Client: What surface does this antibody Fv cover on its target, a YCII-related domain-containing protein from Actinomycetes?

Target: MWIVELAFTAAPERLAARPAHRERLTELHAAGIVRTAGPLADDSGAVIVLDVPGRAAVDEFLAADPYFRVPGVEVCGVREWRPFLG

Starting Fv: VH: QVQLQQSGPRLVRPSQTLSLTCAISGDSGSSLIYDWSWIRQSPSRGLEWLGRTWNTPDLKDDYAVSVKSRITVNPDTSRNQFTLQLNSVTPEDTALYYCARALYLRLLGFLGFDYWGQGTLVTVSS VL: QSALTQPASVSGSPGQSITISCTGTSSDIGGHNSISWYQQHPDKAPKVLLYEVRRRPSGVSSRFSGSKSGNTASLTISGLQAEDQADYHCSSLTKDNLLVFGGGTKLTVL

Folding the sequences together gives this model.
């Protein structure tokens, strides 16, 4: 399991890119690749939890979605974790 | 949200071409890569994969060996749909025909057919 | 004559575990992890249960599990329930990136 952490700054490009990004996450969630995802309550960032075998798959996930490269989005963390609950 | 809606004739004469269309709704032209396949089912042969196209021109179509000489699967990505053409049909082509979609991810590969059409029972008879 | 071999039928009682086998060759199941399982109720389209041997899409019960050893893939259904009565199909990619299906297995819940 992998945690991807995002930090947001004010940029209209982020909000413009968000619908396509959310559609992509919805499809990957239905497939069981994205376990869960959502913005922080203050909208300062987001968390995406991935069920993938390793860092190479996380990097492919990040590279395939242009949202992660638009102004106003920074990938500030990529960490492997081993949940014992959920 | 994603739905596959099939259309086409249910009765086809021997030696003619069977043509079916599958329209995909609820998919807004995602950047993901999808396998768009036709699969048929009969009591004697069970499920039989016939062939695929893709929602991108970058990947090659593939066809089952048993029908390769008679089949074409064509994409129409602008209308989010795809078609089956099966030439020179015989009564052995009588089956329930499904279209189906599968997600393809480069590192994880083929993720199985997650959405299927409603099925079209095609009878090949004089 | 399907490319993959499944038992024609299996049965079990509610609460039991059952396993359905799917046997192929080194050119499909033995050479790939692109193996999927589908559940099909009467008069309905198949529904994917597992892909990549053991991965479950969201919404599929954890009672469904998968494994592979050599040229044989297995679907295990634990805690058998009446609604599990259906046909079950396996599929695999081949070395040539084609798809093949098993002949299907009818599960009866007693």
């Amino acid at each position: 399991m992998w945690i991807v952490e995002l930090a947001f700054t004010a940029a209209p490009e982020r909000l413009a890119a968000r619908p396509a990004h959310r559609e992509r996450l919805t499809e990957l969630h239905a497939a069981g690749i994205v376990r869960t995802a959502g913005p922080l309550a203050d909208d300062s960032g987001a968390v995406i939890v991935l069920d993938v075998p390793g860092r190479a798959a996380v990097d492919e996930f990040l590279a395939a979605d242009p949202y992660f490269r638009v102004p106003g989005v920074e990938v500030c963390g990529v960490r492997e974790w081993r949940p014992f609950l959920g | 949200q994603v739905q596959l809606q099939q259309s086409g004739p249910r009765l086809v004469r021997p030696s003619q071409t069977l043509s079916l269309t599958c329209a995909i709704s609820g998919d807004s032209g995602s950047s993901l890569i999808y396998d768009w396949s036709w699969i048929r089912q009969s009591p004697s042969r069970g499920l039989e994969w016939l062939g695929r196209t893709w929602n991108t021109p970058d990947l090659k179509d593939d066809y089952a060996v048993s029908v390769k000489s008679r089949i074409t699967v064509n994409p129409d990505t602008s209308r989010n749909q795809f078609t089956l053409q099966l030439n020179s049909v015989t009564p052995e082509d009588t089956a329930l025909y499904y279209c189906a979609r599968a997600l393809y991810l480069r590192l994880l590969g083929f993720l199985g057919f997650d959405y299927w059409g409603q099925g079209t029972l095609v009878t090949v008879s004089s | 004559q399907s490319a993959l071999t499944q038992p024609a039928s299996v049965s079990g009682s509610p609460g039991q575990s059952i396993t359905i086998s799917c046997t192929g060759t080194s050119s499909d199941i033995g050479g790939h992890n692109s193996i999927s399982w589908y559940q099909q109720h009467p008069d309905k389209a198949p529904k994917v249960l597992l892909y990549e041997v053991r991965r479950r899409p969201s919404g599929v019960s954890s009672r469904f599990s998968g494994s592979k050893s050599g040229n044989t893939a297995s679907l295990t259904i634990s805690g058998l329930q009446a609604e599990d009565q259906a046909d079950y199909h396996c599929s695999s990619l081949t070395k040539d990136n084609l798809l093949v299906f098993g002949g299907g297995t009818k599960l009866t819940v007693l």

Consultant: It covers two helical stretches and neighboring loops, where hydrophobic Leu28 and Ile33 lie among charged Arg24, Glu27 and Glu60. Target residues go unprefixed, while H: and L: mark the binder's heavy and light chains, each numbered sequentially. However plausible, all structures and binding effects here are computed, not measured.

Client: H:Arg106 grazes Glu60, L:Tyr51 hydrogen-bonds to Ala31's backbone, and L:Pro57 skims Ala30 through Gly32. What do H:Arg106Val, L:Tyr51Trp and L:Pro57Phe do?

Consultant: They are predicted to be very damaging, so the starting design remains the incumbent. No reliable pose emerges. Losing the tyrosine hydroxyl may contribute.

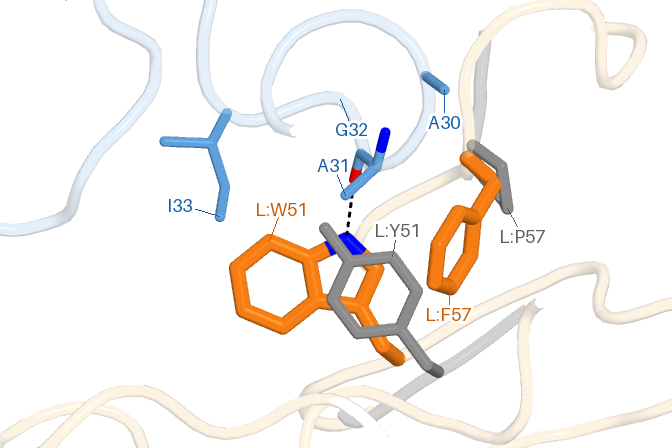
L:Tyr51Trp and L:Pro57Phe beside Ala30 through Ile33, with old side chains gray, new ones orange and target residues blue. Here and below, any dashes link polar atoms that lie close in one sampled model; the description keeps to bonds found in a majority of the models.

Client: What about H:Ser28Tyr, H:Arg106Lys and H:Leu107Phe? The serine brushes Glu23, the arginine brushes Glu60, and the leucine contacts Ala56, Ala57 and Glu60.

Consultant: This design is predicted to bind more tightly and becomes the incumbent. The phenylalanine reaches Ile33 and Val52, and L:Arg55 gains a salt bridge to Asp51, while the tyrosine and lysine touch little. Hydrophobic burial may help, but no swap is isolated.

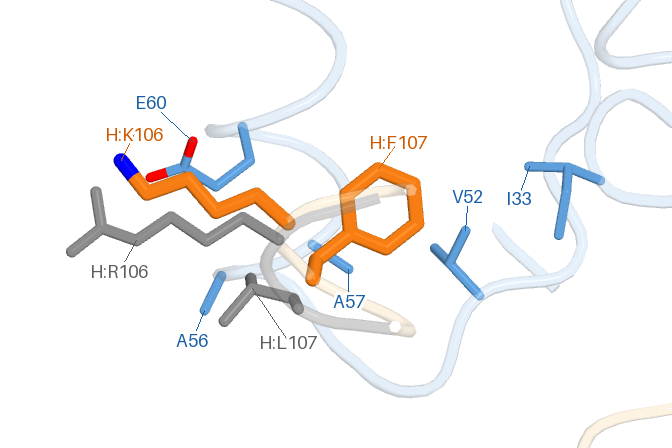
H:Leu107Phe and H:Arg106Lys near Ile33, Val52 and Glu60.

Client: And H:Phe107Leu, reversing that swap, with H:Leu108Ile, where the leucine rests on Ile33?

Consultant: The pair is computed to be favorable and is carried forward. H:Leu107 covers Ala56 and Ala57, while H:Ile108 meets Ile33, Val52 and Pro53. Isoleucine's branching may suit this hydrophobic patch.

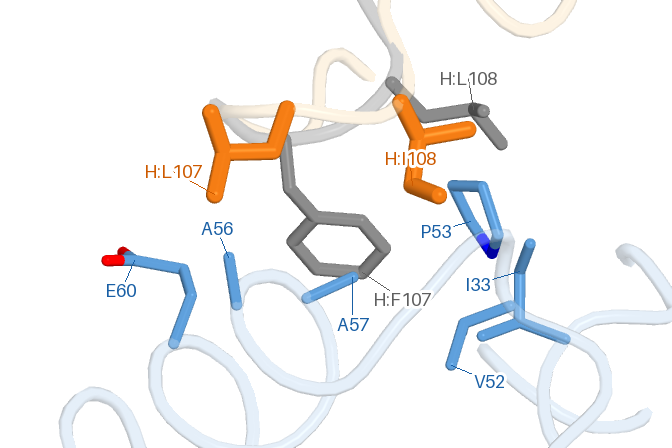
H:Phe107Leu and H:Leu108Ile with Ile33, Val52, Pro53 and Ala57.

Client: H:Arg101 pairs with Glu27, H:Ile108 occupies that patch, and L:Ser58 hydrogen-bonds to the His29 and Ala30 backbones. How about H:Arg101Lys, H:Ile108Met and L:Ser58Ile?

Consultant: They are predicted to diminish binding, so the incumbent stays. Lysine keeps the salt bridge, but methionine misses Val52 and isoleucine lacks the hydroxyl for bonding to His29. Either loss could matter.

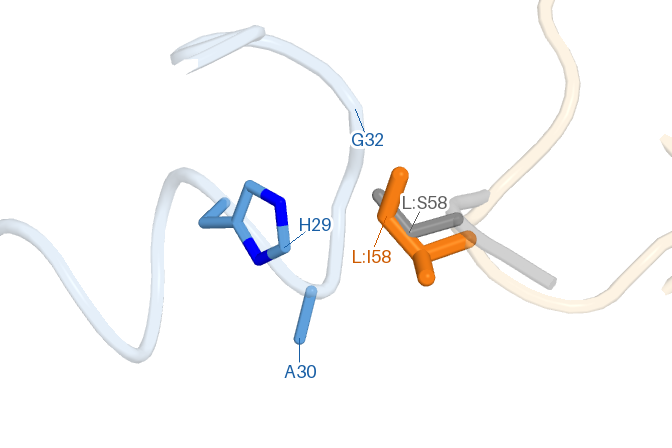
L:Ser58Ile beside His29 and Ala30.

Client: What about H:Gly29Ile alone? The glycine lightly touches Glu23, Arg24 and Glu27.

Consultant: That design is predicted to bind far more weakly and is dropped. Its pose is uncertain. The loop may need glycine's small size or flexibility.

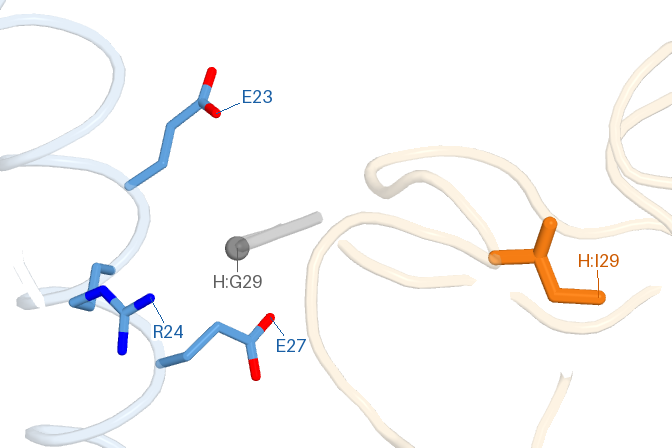
H:Gly29Ile overlaid on the incumbent's pose near Glu23, Arg24 and Glu27.

Client: And H:Leu32Glu with L:Ser58Trp? The leucine lies against Arg24 and Glu27, the serine against His29 and Ala30.

Consultant: The result is computed to be strongly unfavorable. Glutamate gains a salt bridge to Arg24, which apparently cannot offset losses that include the His29 hydrogen bond.

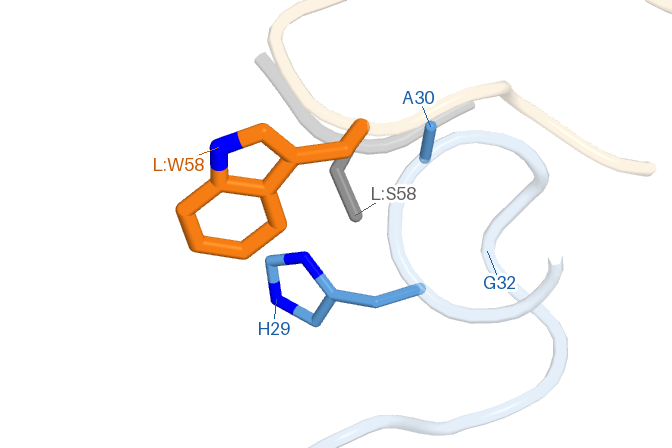
L:Ser58Trp beside His29 and Ala30.

Client: H:Tyr28 now rests on Glu27, and L:Arg55 bonds to Asp51's backbone. What about H:Tyr28Trp and L:Arg55Glu, plus L:Ser58Thr at His29?

Consultant: They are predicted to diminish binding sharply. Threonine preserves serine's bonds, but the other two positions lose steady contact. Placing glutamate near acidic Asp51 may be costly.

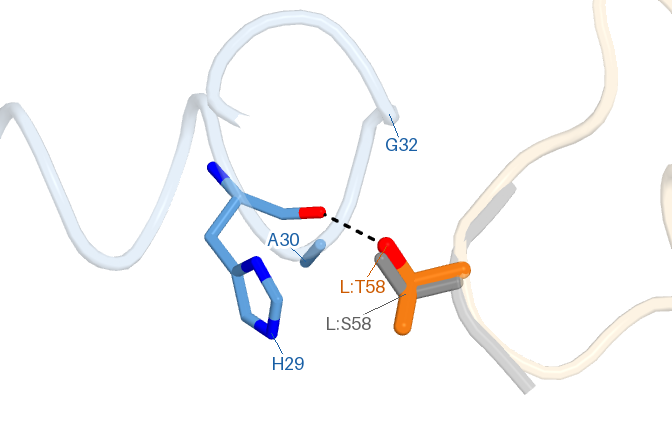
L:Ser58Thr beside His29 and Ala30.

Client: How do H:Lys106Ile and L:Ser58Asp fare? The lysine leans on Glu60, and the serine holds His29 and Ala30.

Consultant: They are predicted to be severely damaging, leaving no dependable pose. Aspartate probably cannot replace serine as a hydrogen-bond donor, though either swap could be responsible.

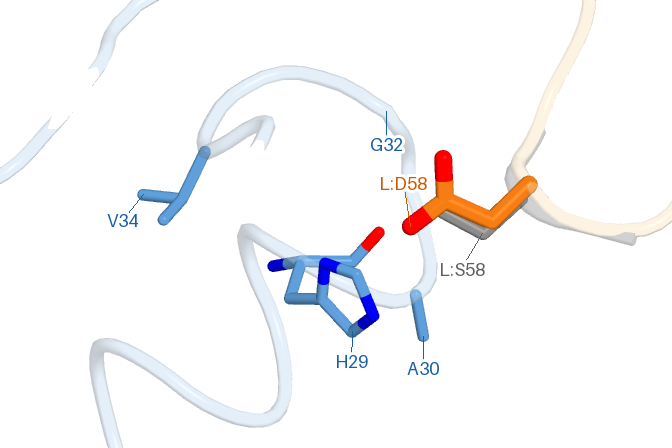
L:Ser58Asp overlaid on the incumbent's pose near His29 and Ala30.

Client: L:Arg56 and L:Pro57 only skim the surface around Ala31 and Gly32. What of L:Arg56Ile with L:Pro57Leu?

Consultant: Much weaker binding is predicted, with no trustworthy pose. Such faint contacts do not explain it; perhaps these residues shape their loop.

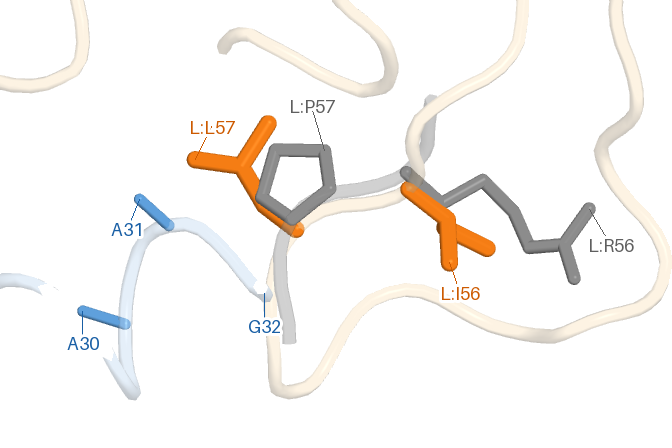
L:Pro57Leu and L:Arg56Ile near Ala30, Ala31 and Gly32.

Client: And H:Tyr28Phe with H:Leu111Gln? The tyrosine touches Glu27, and the leucine grazes Ala31 and Ile33.

Consultant: This pair is computed to be highly unfavorable, and the binder cannot be placed with confidence. Polar glutamine may suit its hydrophobic neighbors poorly, or the tyrosine hydroxyl may matter.

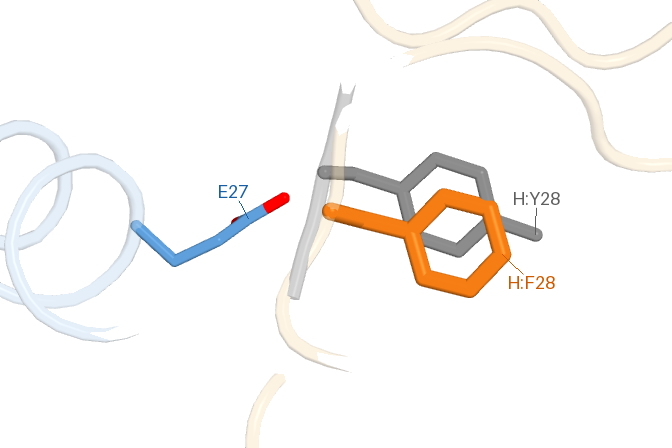
H:Tyr28Phe beside Glu27.

Client: What about H:Leu105Phe, where the leucine sits against Leu28 and Ile33?

Consultant: That swap is predicted to boost binding and joins the incumbent. The ring lies against Leu28 and Glu60, plausibly filling the space between the helices better. Elsewhere, H:Ser31 gains a hydrogen bond to Ala64's backbone and H:Tyr34 gains one to Glu27, while H:Tyr28 and H:Leu32 leave Glu27.

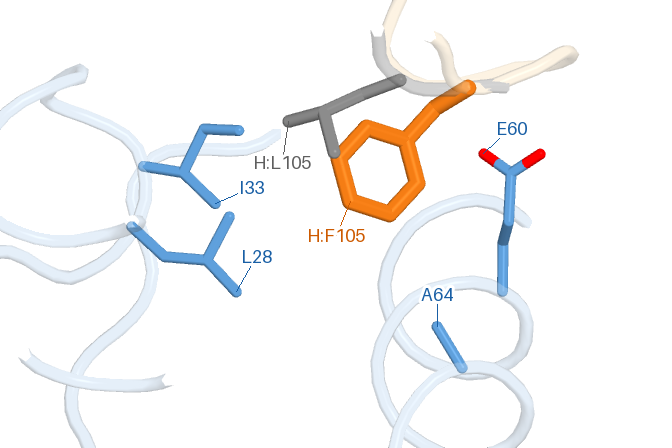
H:Leu105Phe among Leu28, Ile33, Glu60 and Ala64.

Client: H:Tyr28 now touches Glu23, H:Leu32 touches Arg24, and H:Pro57 has no lasting contact. What do H:Tyr28Ser, H:Leu32Pro and H:Pro57Gly do?

Consultant: The design is predicted to bind much more weakly and is set aside. Serine only grazes Glu27, the new proline meets Ala64 instead of Arg24, and glycine stays clear. Lost packing or altered loop shapes could be responsible.

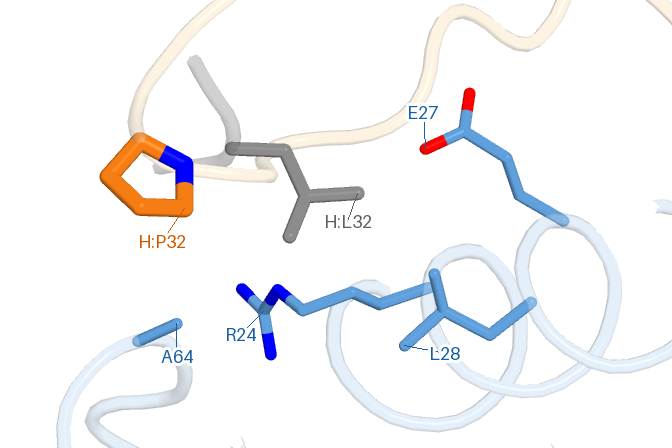
H:Leu32Pro near Arg24 and Ala64.

Client: Suppose H:Tyr28Ser comes with H:Tyr34Lys and H:Trp54Tyr? The tyrosines contact Glu23 and Glu27 respectively, and the tryptophan has no steady target partner.

Consultant: That combination is predicted to be very damaging. Serine touches Glu23 and bonds to Glu27, but lysine scarcely reaches Glu27. Its positive charge seemingly cannot replace the tyrosine's packing and hydrogen bond.

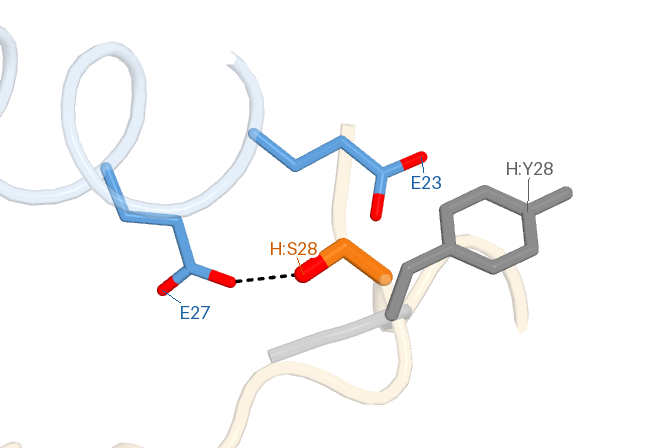
H:Tyr28Ser beside Glu23 and Glu27.

Client: And H:Ser30Gly with H:Leu107Phe? The serine has no stable contact, while the leucine meets Ala56 and Glu60.

Consultant: They are computed to be unfavorable. Phenylalanine adds Ala57, but H:Ile108 loses its backbone bond to Glu60. Since phenylalanine here earlier accompanies a predicted gain, its effect may depend on its neighbors, or the glycine may be at fault.

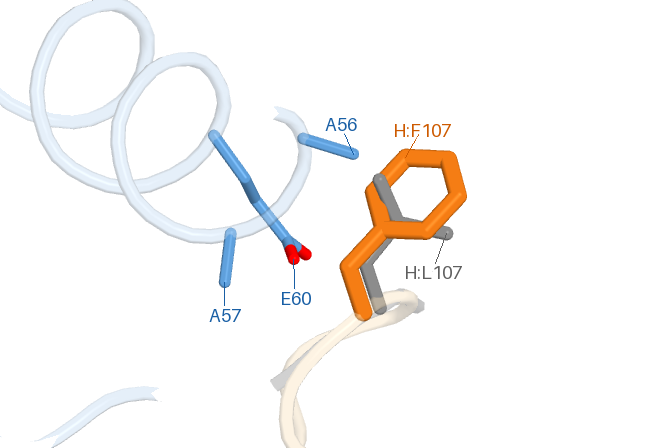
H:Leu107Phe against Ala56, Ala57 and Glu60.

Client: What about H:Gly29Glu, H:Leu103Gln and H:Asp114Arg? The glycine brushes Arg24, the leucine touches Glu27, and the aspartate sits near Glu27's like charge.

Consultant: Together they are predicted to diminish binding. Arginine forms a salt bridge with Glu27, but H:Tyr34 loses its hold there and glutamine makes little contact. Those losses, or replacing the glycine, may outweigh the improved charge pairing.

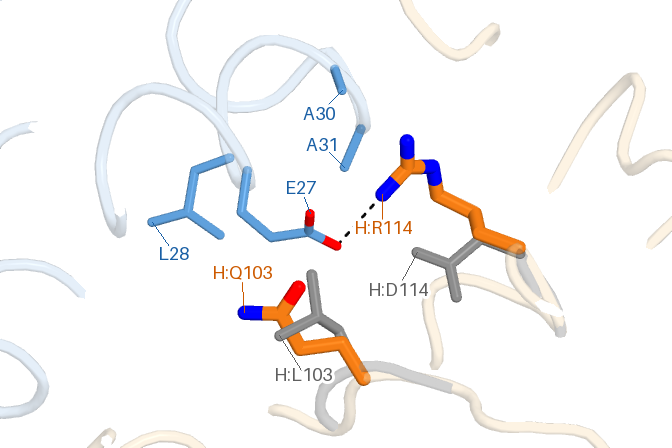
H:Asp114Arg and H:Leu103Gln near Glu27, Leu28, Ala30 and Ala31.

Client: And H:Ser31Gly? The serine bonds to Ala64's backbone and touches Pro66.

Consultant: This swap alone is predicted to be highly damaging. Both interactions disappear and H:Tyr34 releases Glu27, although H:Ser30 gains bonds to Arg24. H:Ser31 probably anchors the loop.

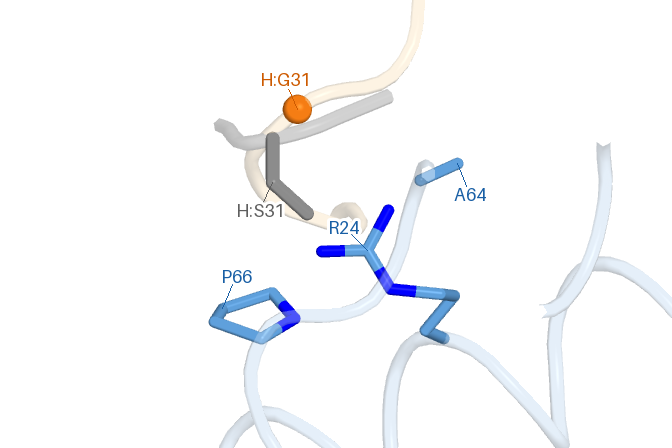
H:Ser31Gly near Arg24, Ala64 and Pro66.

Client: Which design comes out best overall?

Consultant: The incumbent carrying H:Ser28Tyr, H:Leu105Phe, H:Arg106Lys and H:Leu108Ile. It is predicted to bind far more tightly than the start, with a confidently modelled interface.

Its sequence: VH: QVQLQQSGPRLVRPSQTLSLTCAISGDYGSSLIYDWSWIRQSPSRGLEWLGRTWNTPDLKDDYAVSVKSRITVNPDTSRNQFTLQLNSVTPEDTALYYCARALYFKLIGFLGFDYWGQGTLVTVSS VL: QSALTQPASVSGSPGQSITISCTGTSSDIGGHNSISWYQQHPDKAPKVLLYEVRRRPSGVSSRFSGSKSGNTASLTISGLQAEDQADYHCSSLTKDNLLVFGGGTKLTVL

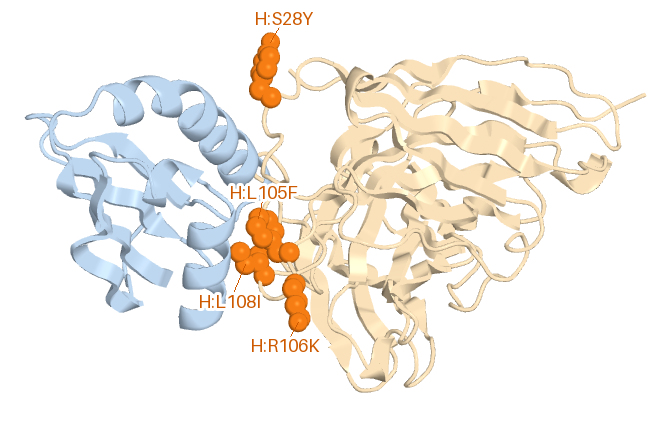
The final complex, with the target pale blue, the binder pale orange and the changed side chains as orange spheres.

Client: So what does this target want from a binder?

Consultant: The predictions favor a hydrophobic heavy-chain CDR3: H:Phe105 on Leu28, H:Leu107 on Ala56, and H:Ile108 and H:Leu111 on Ile33, with backbone hydrogen bonds to Glu60. Of the retained swaps, only H:Leu105Phe shows its predicted advantage in isolation.

Around that core they favor hydrogen-bond donors: H:Arg101 and H:Tyr34 for Glu27, and H:Ser31, L:Tyr51, L:Arg55 and L:Ser58 for the target's backbone.

They argue against removing the H:Ser31 side chain or putting bulk at H:Gly29. Less certainly, because those swaps come in groups, they discourage disturbing L:Arg55 through L:Ser58 or trading established packing and hydrogen bonds for a new salt bridge.